The binder covered a surface of a bacterial ester cyclase built from helices, loops and a small part of a strand, where aromatic and aliphatic side chains lay beside polar and charged ones. The binder was a nanobody (VHH), and all three of its complementarity-determining regions (CDRs) met this surface.

Target sequence: MTINEMKRLARQSLELWSSESSGRAEDVFAPDYLNHQEPAAAGGTKGVNLDGWKGIVAECHTAFSDFDVTILTQIAEGDMVATRWQFGATQTGEYLGHPPSGKRATWTGIQIDRFADGKISESWVDWDKYRLFKDLDFLD

Starting nanobody sequence: QLQLVESGGGLVQAGGSMRLSCAASGTDNYILAGWHRQAPGKQRELVAKILLGHISYDDSVKGRFTISRDNTKNTVYLQMNSLKVEDTAVYYCAAADSNDPFPLYWGQGTQVTVSS

A model of the two together, with the target as the first chain:
Amino acid sequence: MTINEMKRLARQSLELWSSESSGRAEDVFAPDYLNHQEPAAAGGTKGVNLDGWKGIVAECHTAFSDFDVTILTQIAEGDMVATRWQFGATQTGEYLGHPPSGKRATWTGIQIDRFADGKISESWVDWDKYRLFKDLDFLD
Amino acid sequence: QLQLVESGGGLVQAGGSMRLSCAASGTDNYILAGWHRQAPGKQRELVAKILLGHISYDDSVKGRFTISRDNTKNTVYLQMNSLKVEDTAVYYCAAADSNDPFPLYWGQGTQVTVSS
């Protein structure tokens, strides 16, 4: 794959979070995709597979509406792309025990994707949970 | 997967004290730990939480209840003082894993009954 093709798929993977998205996860992610969001208990290598990732996105959309995605920065080296992104969304459902607030939050993060066989095979994601919770007034 | 087990509930007289415990397993890195309660015929309500180290309380328990955490035992506590009949409820421990904060995991609940 070219660097430009890898960067494009990385952007598409993040755009699947958008409320306006019509894309398919199978067009971007490998069937054996691993998302390292959840560390396995006791230091294992367990992560979230593609069905688990779809479940996280779906659960996010039960709590948030008007979800938009902005790509800020991308760099690539070898078979990996790092993408700095911004999410914006409105809390229209219950989230972490808090009733719907109608408040809008904007937060940023970085997703690192590894590519194999023309698709994203695994990802690491770090994001600004503090900004999200502060914008929603969960910290007061 | 994060699992939660509550203990410490029971019967207590008004003005008394009680401490609830919530033992966690499956992870030791919570972004949220909290206590909720559900009184008969009412909706479940948040009582106290720790979110990113920030502690907050429902107004009805502020000054009487204290949430705390013992990381060496992977346990969350709710110290309840100056108990009132209105505090009678099933108390549930809830937590979110810092790596997967969308699902809120729940314990089985423990009954607290405050008699006059």

Residues were numbered sequentially along each chain, not by an antibody convention, and all mutations were in the binder. Every structure and change in binding described here was a computed prediction, and none was measured. Each design was made from, and compared with, the best one so far, termed the incumbent.

## Design 1: I31F and N99F

The predicted grip of the I31F/N99F variant on the target loosened greatly. In the starting nanobody, I31 of CDR1 rested against target K129 and F133, and N99 of CDR3 against target Q37, E38 and P39. The variant could not be placed reliably, and the effects of the two larger side chains could not be separated. The starting design remained the incumbent.

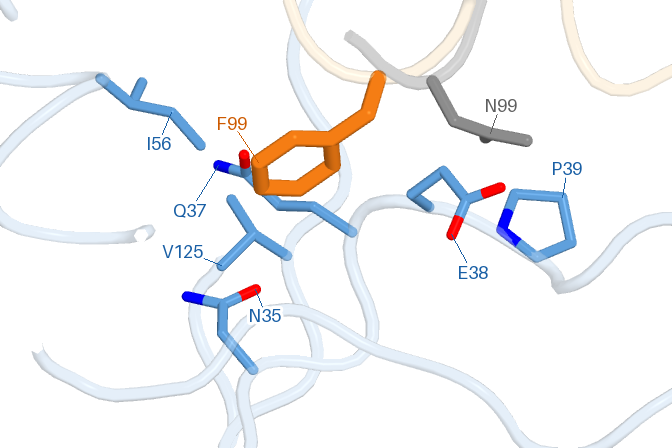
N99F laid onto the earlier pose near target Q37, E38 and P39, with the old side chain gray, the new one orange and target residues blue. Throughout, dashed lines are the polar contacts of just the one model drawn; the text follows the consensus of the predictions, so the two can differ.

## Design 2: P103L

P103L, within CDR3, was predicted to favor binding. Proline had only grazed target E59, whereas leucine packed against it. Binder P101 also gained a backbone hydrogen bond to target Y95, and binder F102 gained contact with target F64, suggesting that releasing proline's backbone constraint let the loop settle more closely. This design became the incumbent.

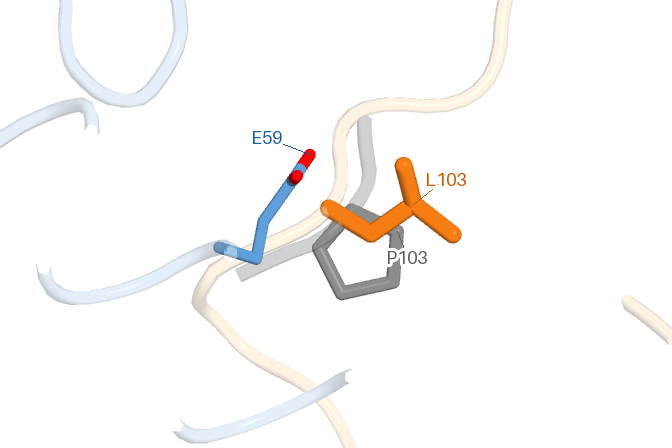
P103L beside target E59.

## Design 3: H54I and F102I

With H54I and F102I, the modelled complex seemed far more loosely bound. H54 of CDR2 had touched target L139, while F102 of CDR3 had occupied a largely hydrophobic pocket formed by target I56, E59, C60, F64, Y95 and W127. No dependable pose emerged. A smaller, branched isoleucine may have filled that pocket poorly, although H54I could also have contributed. Neither mutation was kept.

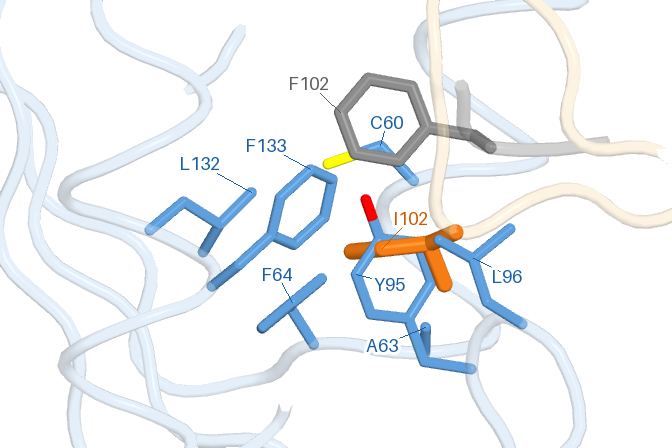
F102I laid onto the earlier pose, with target residues including C60, F64 and Y95.

## Design 4: P101E

For this binder, P101E was predicted to hinder binding severely. The CDR3 proline had lain against target W127 and K129, with its backbone hydrogen-bonded to target Y95. The variant's placement was uncertain. Glutamate probably cost the loop both rigidity and a compact nonpolar contact, which the nearby lysine's positive charge apparently could not offset. P101 was retained.

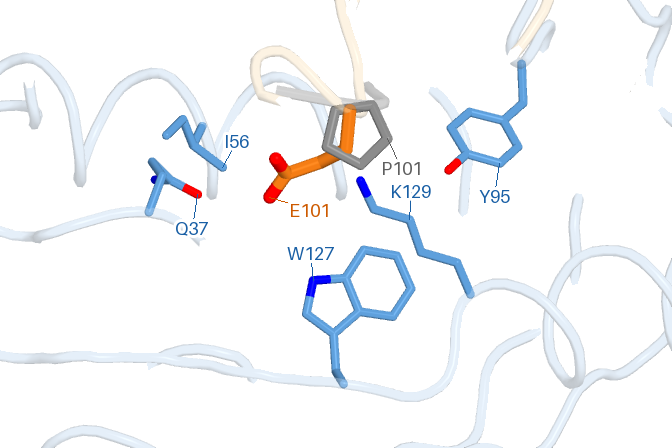
P101E among target Q37, I56, Y95, W127 and K129.

## Design 5: D28L

Computed binding after D28L was much weaker. D28 of CDR1 had made only a glancing contact with target A41, and the variant had no well-defined bound arrangement. So marginal a contact did not explain the loss. The incumbent was unchanged.

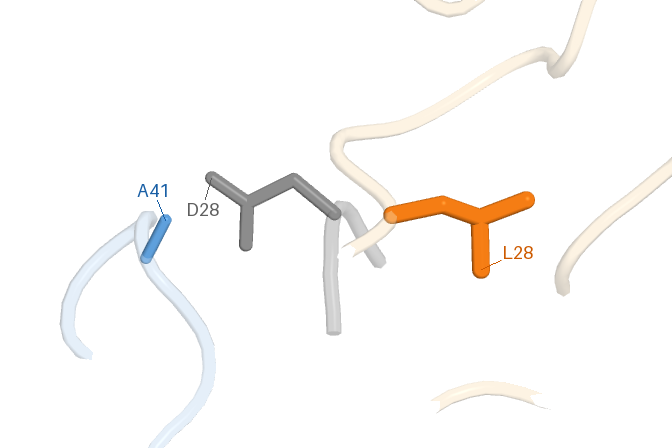
D28L laid onto the earlier pose beside target A41.

## Design 6: N29K

N29K yielded a binder expected to grip the target far less firmly than the incumbent. N29 of CDR1 had just brushed target E38. Although lysine could in principle pair with that glutamate, no reliable complex was obtained, and the contacts left the result unexplained. The mutation was discarded.

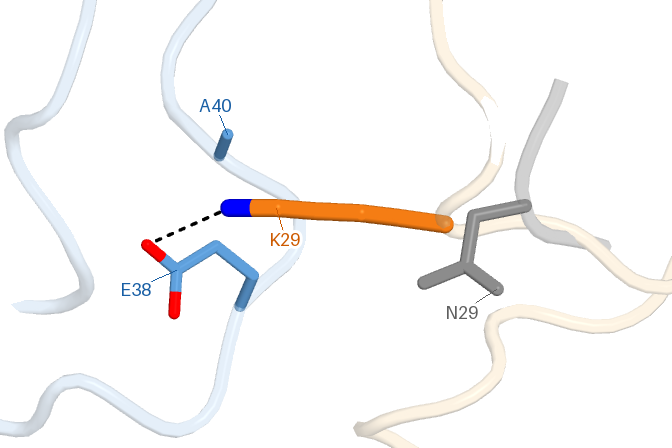
N29K near target E38 and A40.

## Design 7: L52Y and F102L

The modelled grip of the L52Y/F102L variant loosened sharply. L52 of CDR2 had leaned on target Y130 and F133, and binder F102 had filled the hydrophobic pocket. The variant found no convincing position on the target. Crowding by tyrosine, underfilling by leucine or both could have been responsible, and neither mutation was carried forward.

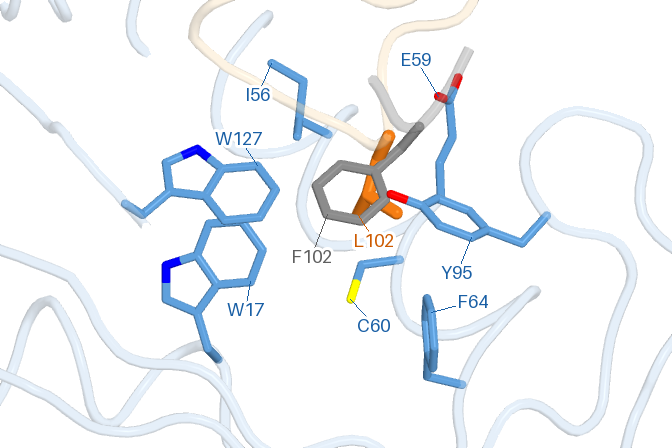
F102L with target W17, I56, E59, C60, F64, Y95 and W127.

## Design 8: F102L

F102L alone, within CDR3, was predicted to strongly disfavor binding, again leaving the pose unresolved. It was thus sufficient for a large loss without L52Y, whose own effect remained unknown. Leucine kept the hydrophobic character but lacked the broad, flat ring, which probably suited a pocket lined by target F64, Y95 and W127. The incumbent stood.

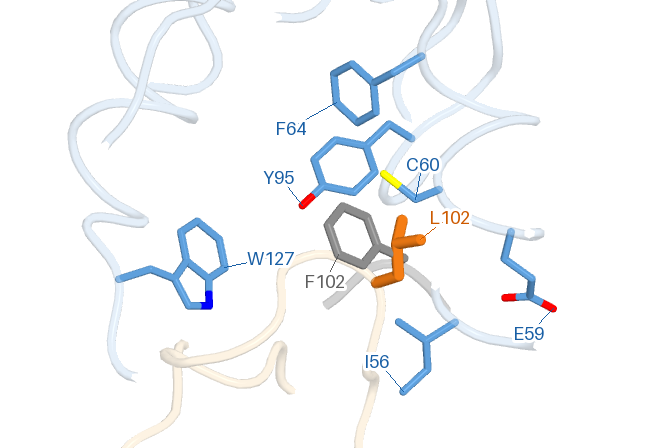
F102L among target I56, E59, C60, F64, Y95 and W127.

## Design 9: F102Y

With F102Y, the predicted complex seemed much more loosely bound, and new contacts could not be assigned with confidence. Tyrosine preserved the ring but added a hydroxyl, which may have lacked room or a hydrogen-bonding partner. Together with the leucine result, this suggested a pocket selective for both shape and low polarity. Binder F102 was retained.

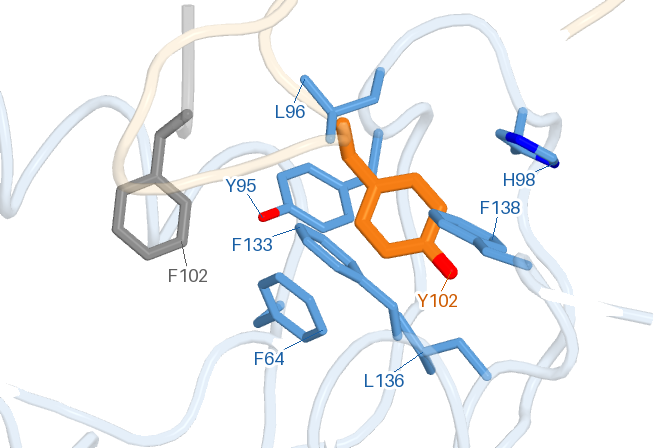
F102Y laid onto the earlier pose, with target residues including F64, Y95, L96 and F133.

## Design 10: L52G

In this nanobody, L52G was computed to hinder binding greatly. Glycine removed the CDR2 side chain that had covered target Y130 and F133, and no trustworthy pose remained. Lost hydrophobic packing, perhaps compounded by a more flexible loop, was a plausible cause. The mutation was not kept.

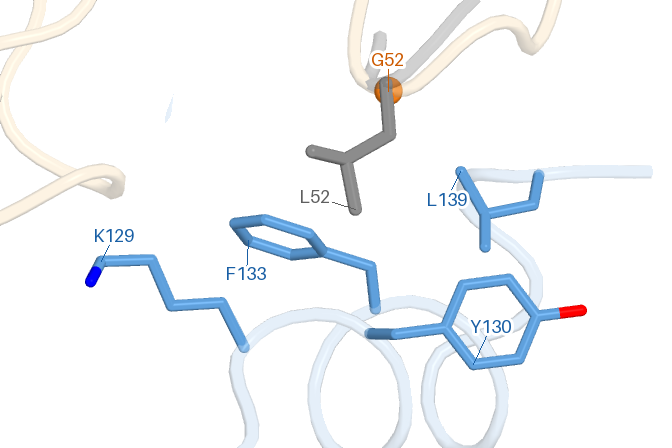
L52G laid onto the earlier pose near target K129, Y130, F133 and L139.

## Design 11: I31F

Predicted binding after I31F was stronger. Phenylalanine maintained isoleucine's contacts with target K129 and F133 and also reached target L96, so the larger side chain probably covered this patch more completely. The result pointed toward N99F as the liability in design 1, although that design had also lacked P103L. The new incumbent carried I31F and P103L.

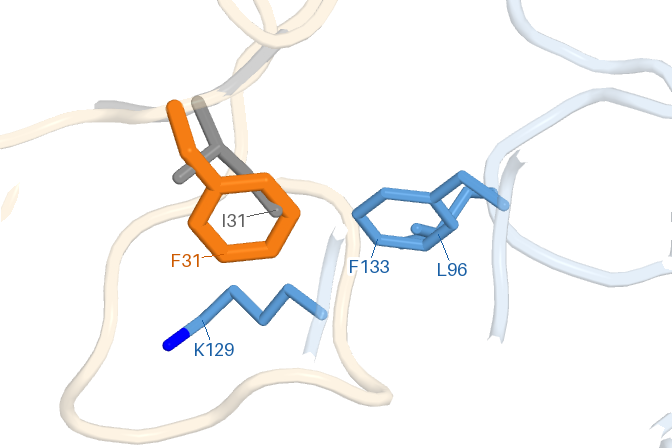
I31F with target L96, K129 and F133.

## Design 12: N99F

N99F yielded a binder predicted to hold the target far less firmly than the incumbent. Binder N99 had rested against target Q37, whereas the variant could not be positioned with confidence. With the rest of CDR3 unchanged, the loop may have been unable to accommodate a bulky ring there. The mutation was set aside.

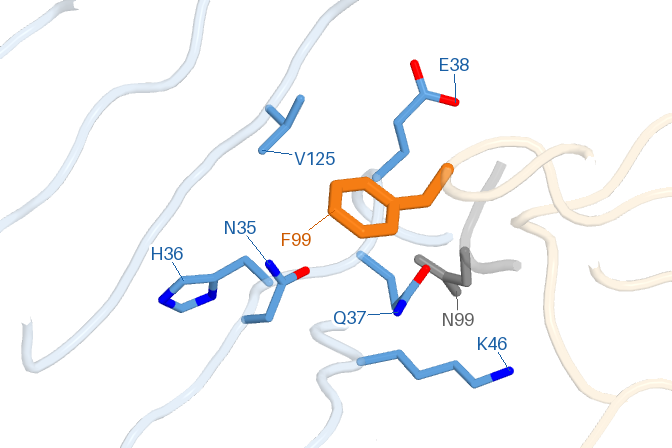
N99F near target residues including H36, Q37, E38 and K46.

## Design 13: F31E

The computed grip of the F31E variant loosened greatly. Glutamate formed a salt bridge with target K129, and binder H54 gained a hydrogen bond to the backbone of target L139, but the ring's packing against target L96, K129 and F133 was lost. Nonpolar coverage, which isoleucine had also supplied in part, appeared to matter more here than charge pairing. Binder F31 stayed.

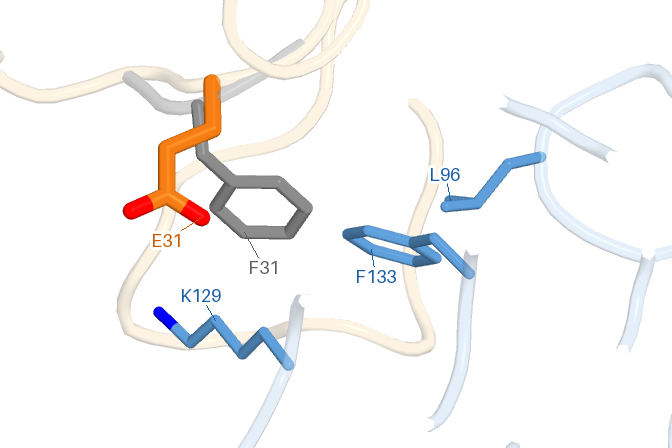
F31E with target L96, K129 and F133.

## Design 14: N99F, D100S and L103T

Together, N99F, D100S and L103T within CDR3 were predicted to favor binding. Where asparagine had contacted target Q37, phenylalanine lay along target Q37, E38, T45, K46 and G47. Binder D100 had packed against target I56 with its negative charge close to target E59; serine made no persistent contact, and binder P101 now met that isoleucine. Threonine at binder position 103 only skimmed target E59 and L96, giving up leucine's packing on the glutamate.

Because N99F alone had been strongly unfavorable, its effect evidently depended on one or both companion mutations. Relief of charge repulsion may have helped the loop reseat, but no single mutation could be credited. All three entered the incumbent.

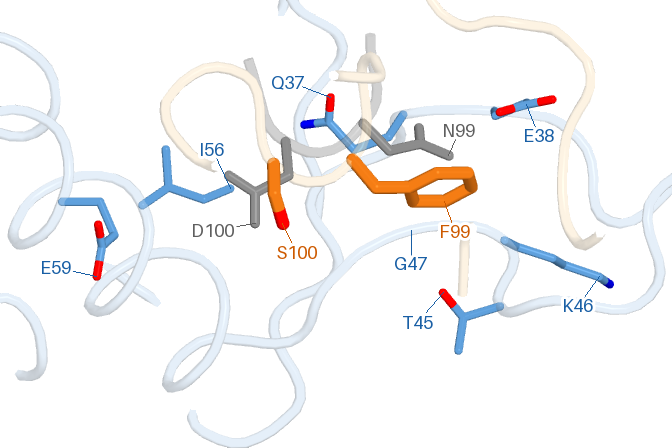
N99F and D100S with target Q37, E38, T45, K46, G47, I56 and E59.

## Design 15: Y30L and F99Q

With Y30L and F99Q, the modelled complex seemed more tightly bound. Position 30 of CDR1 made no lasting target contact as either tyrosine or leucine. Glutamine at binder position 99 lost the ring's contacts with target E38 and K46, kept those with Q37, T45 and G47, and added hydrogen bonds to T45 and the backbone of G47. An amide plausibly suited this polar target loop better, although an indirect contribution from Y30L could not be excluded. Both mutations were kept.

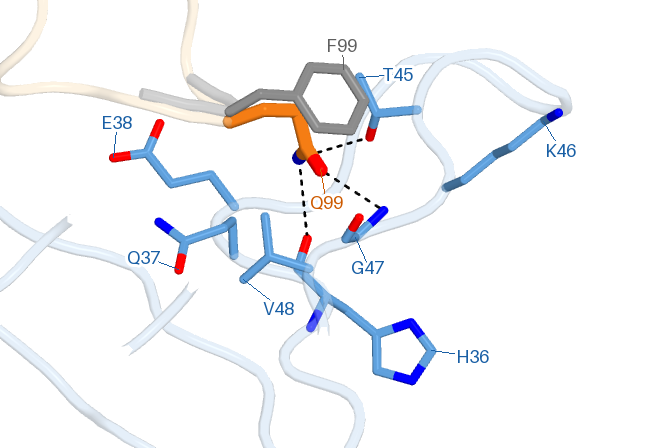
F99Q beside target residues including Q37, T45 and G47.

## The resulting nanobody

Design 15 was the best overall, with a confidently modelled interface and far better predicted binding than the starting nanobody. It differed from the start by Y30L, I31F, N99Q, D100S and P103T.

Final sequence: QLQLVESGGGLVQAGGSMRLSCAASGTDNLFLAGWHRQAPGKQRELVAKILLGHISYDDSVKGRFTISRDNTKNTVYLQMNSLKVEDTAVYYCAAADSQSPFTLYWGQGTQVTVSS

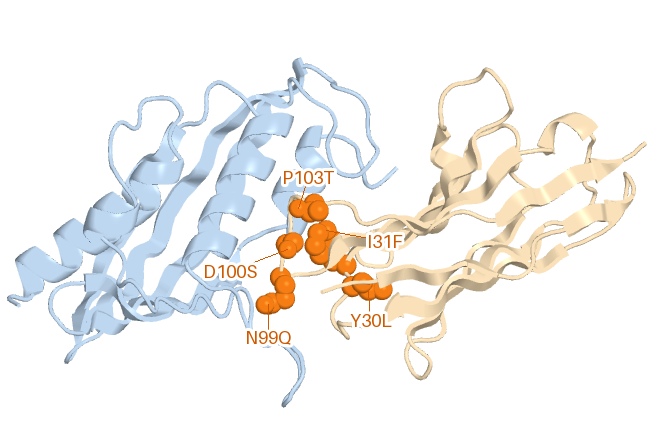
The whole final complex, with the target pale blue, the binder pale orange and side chains that differ from the start as orange spheres.

## What the predictions favored

The predictions favored a hydrophobic anchor in CDR3. Binder F102 ended in a pocket of target W17, I56, E59, C60, F64 and Y95, and neither leucine nor tyrosine could replace it. Beside it, binder P101 packed against target I56 and W127 and hydrogen-bonded through its backbone to target Y95. A second nonpolar patch called for phenylalanine at binder position 31, spanning target L96, K129 and F133, and leucine at binder position 52, against target K129, Y130 and F133. Binder L32, K49, L51, H54 and L104 added contacts but were not tested individually.

At the polar edge, the preferred combination placed a hydrogen-bonding glutamine at binder position 99 and small, uncharged residues at 100 and 103, although these were assessed only alongside other mutations. The predictions argued against glutamate at binder position 31 or 101, glycine at 52, and phenylalanine at 99 without accompanying CDR3 changes. They also disfavored D28L and N29K, even though the original CDR1 residues had scarcely touched the target.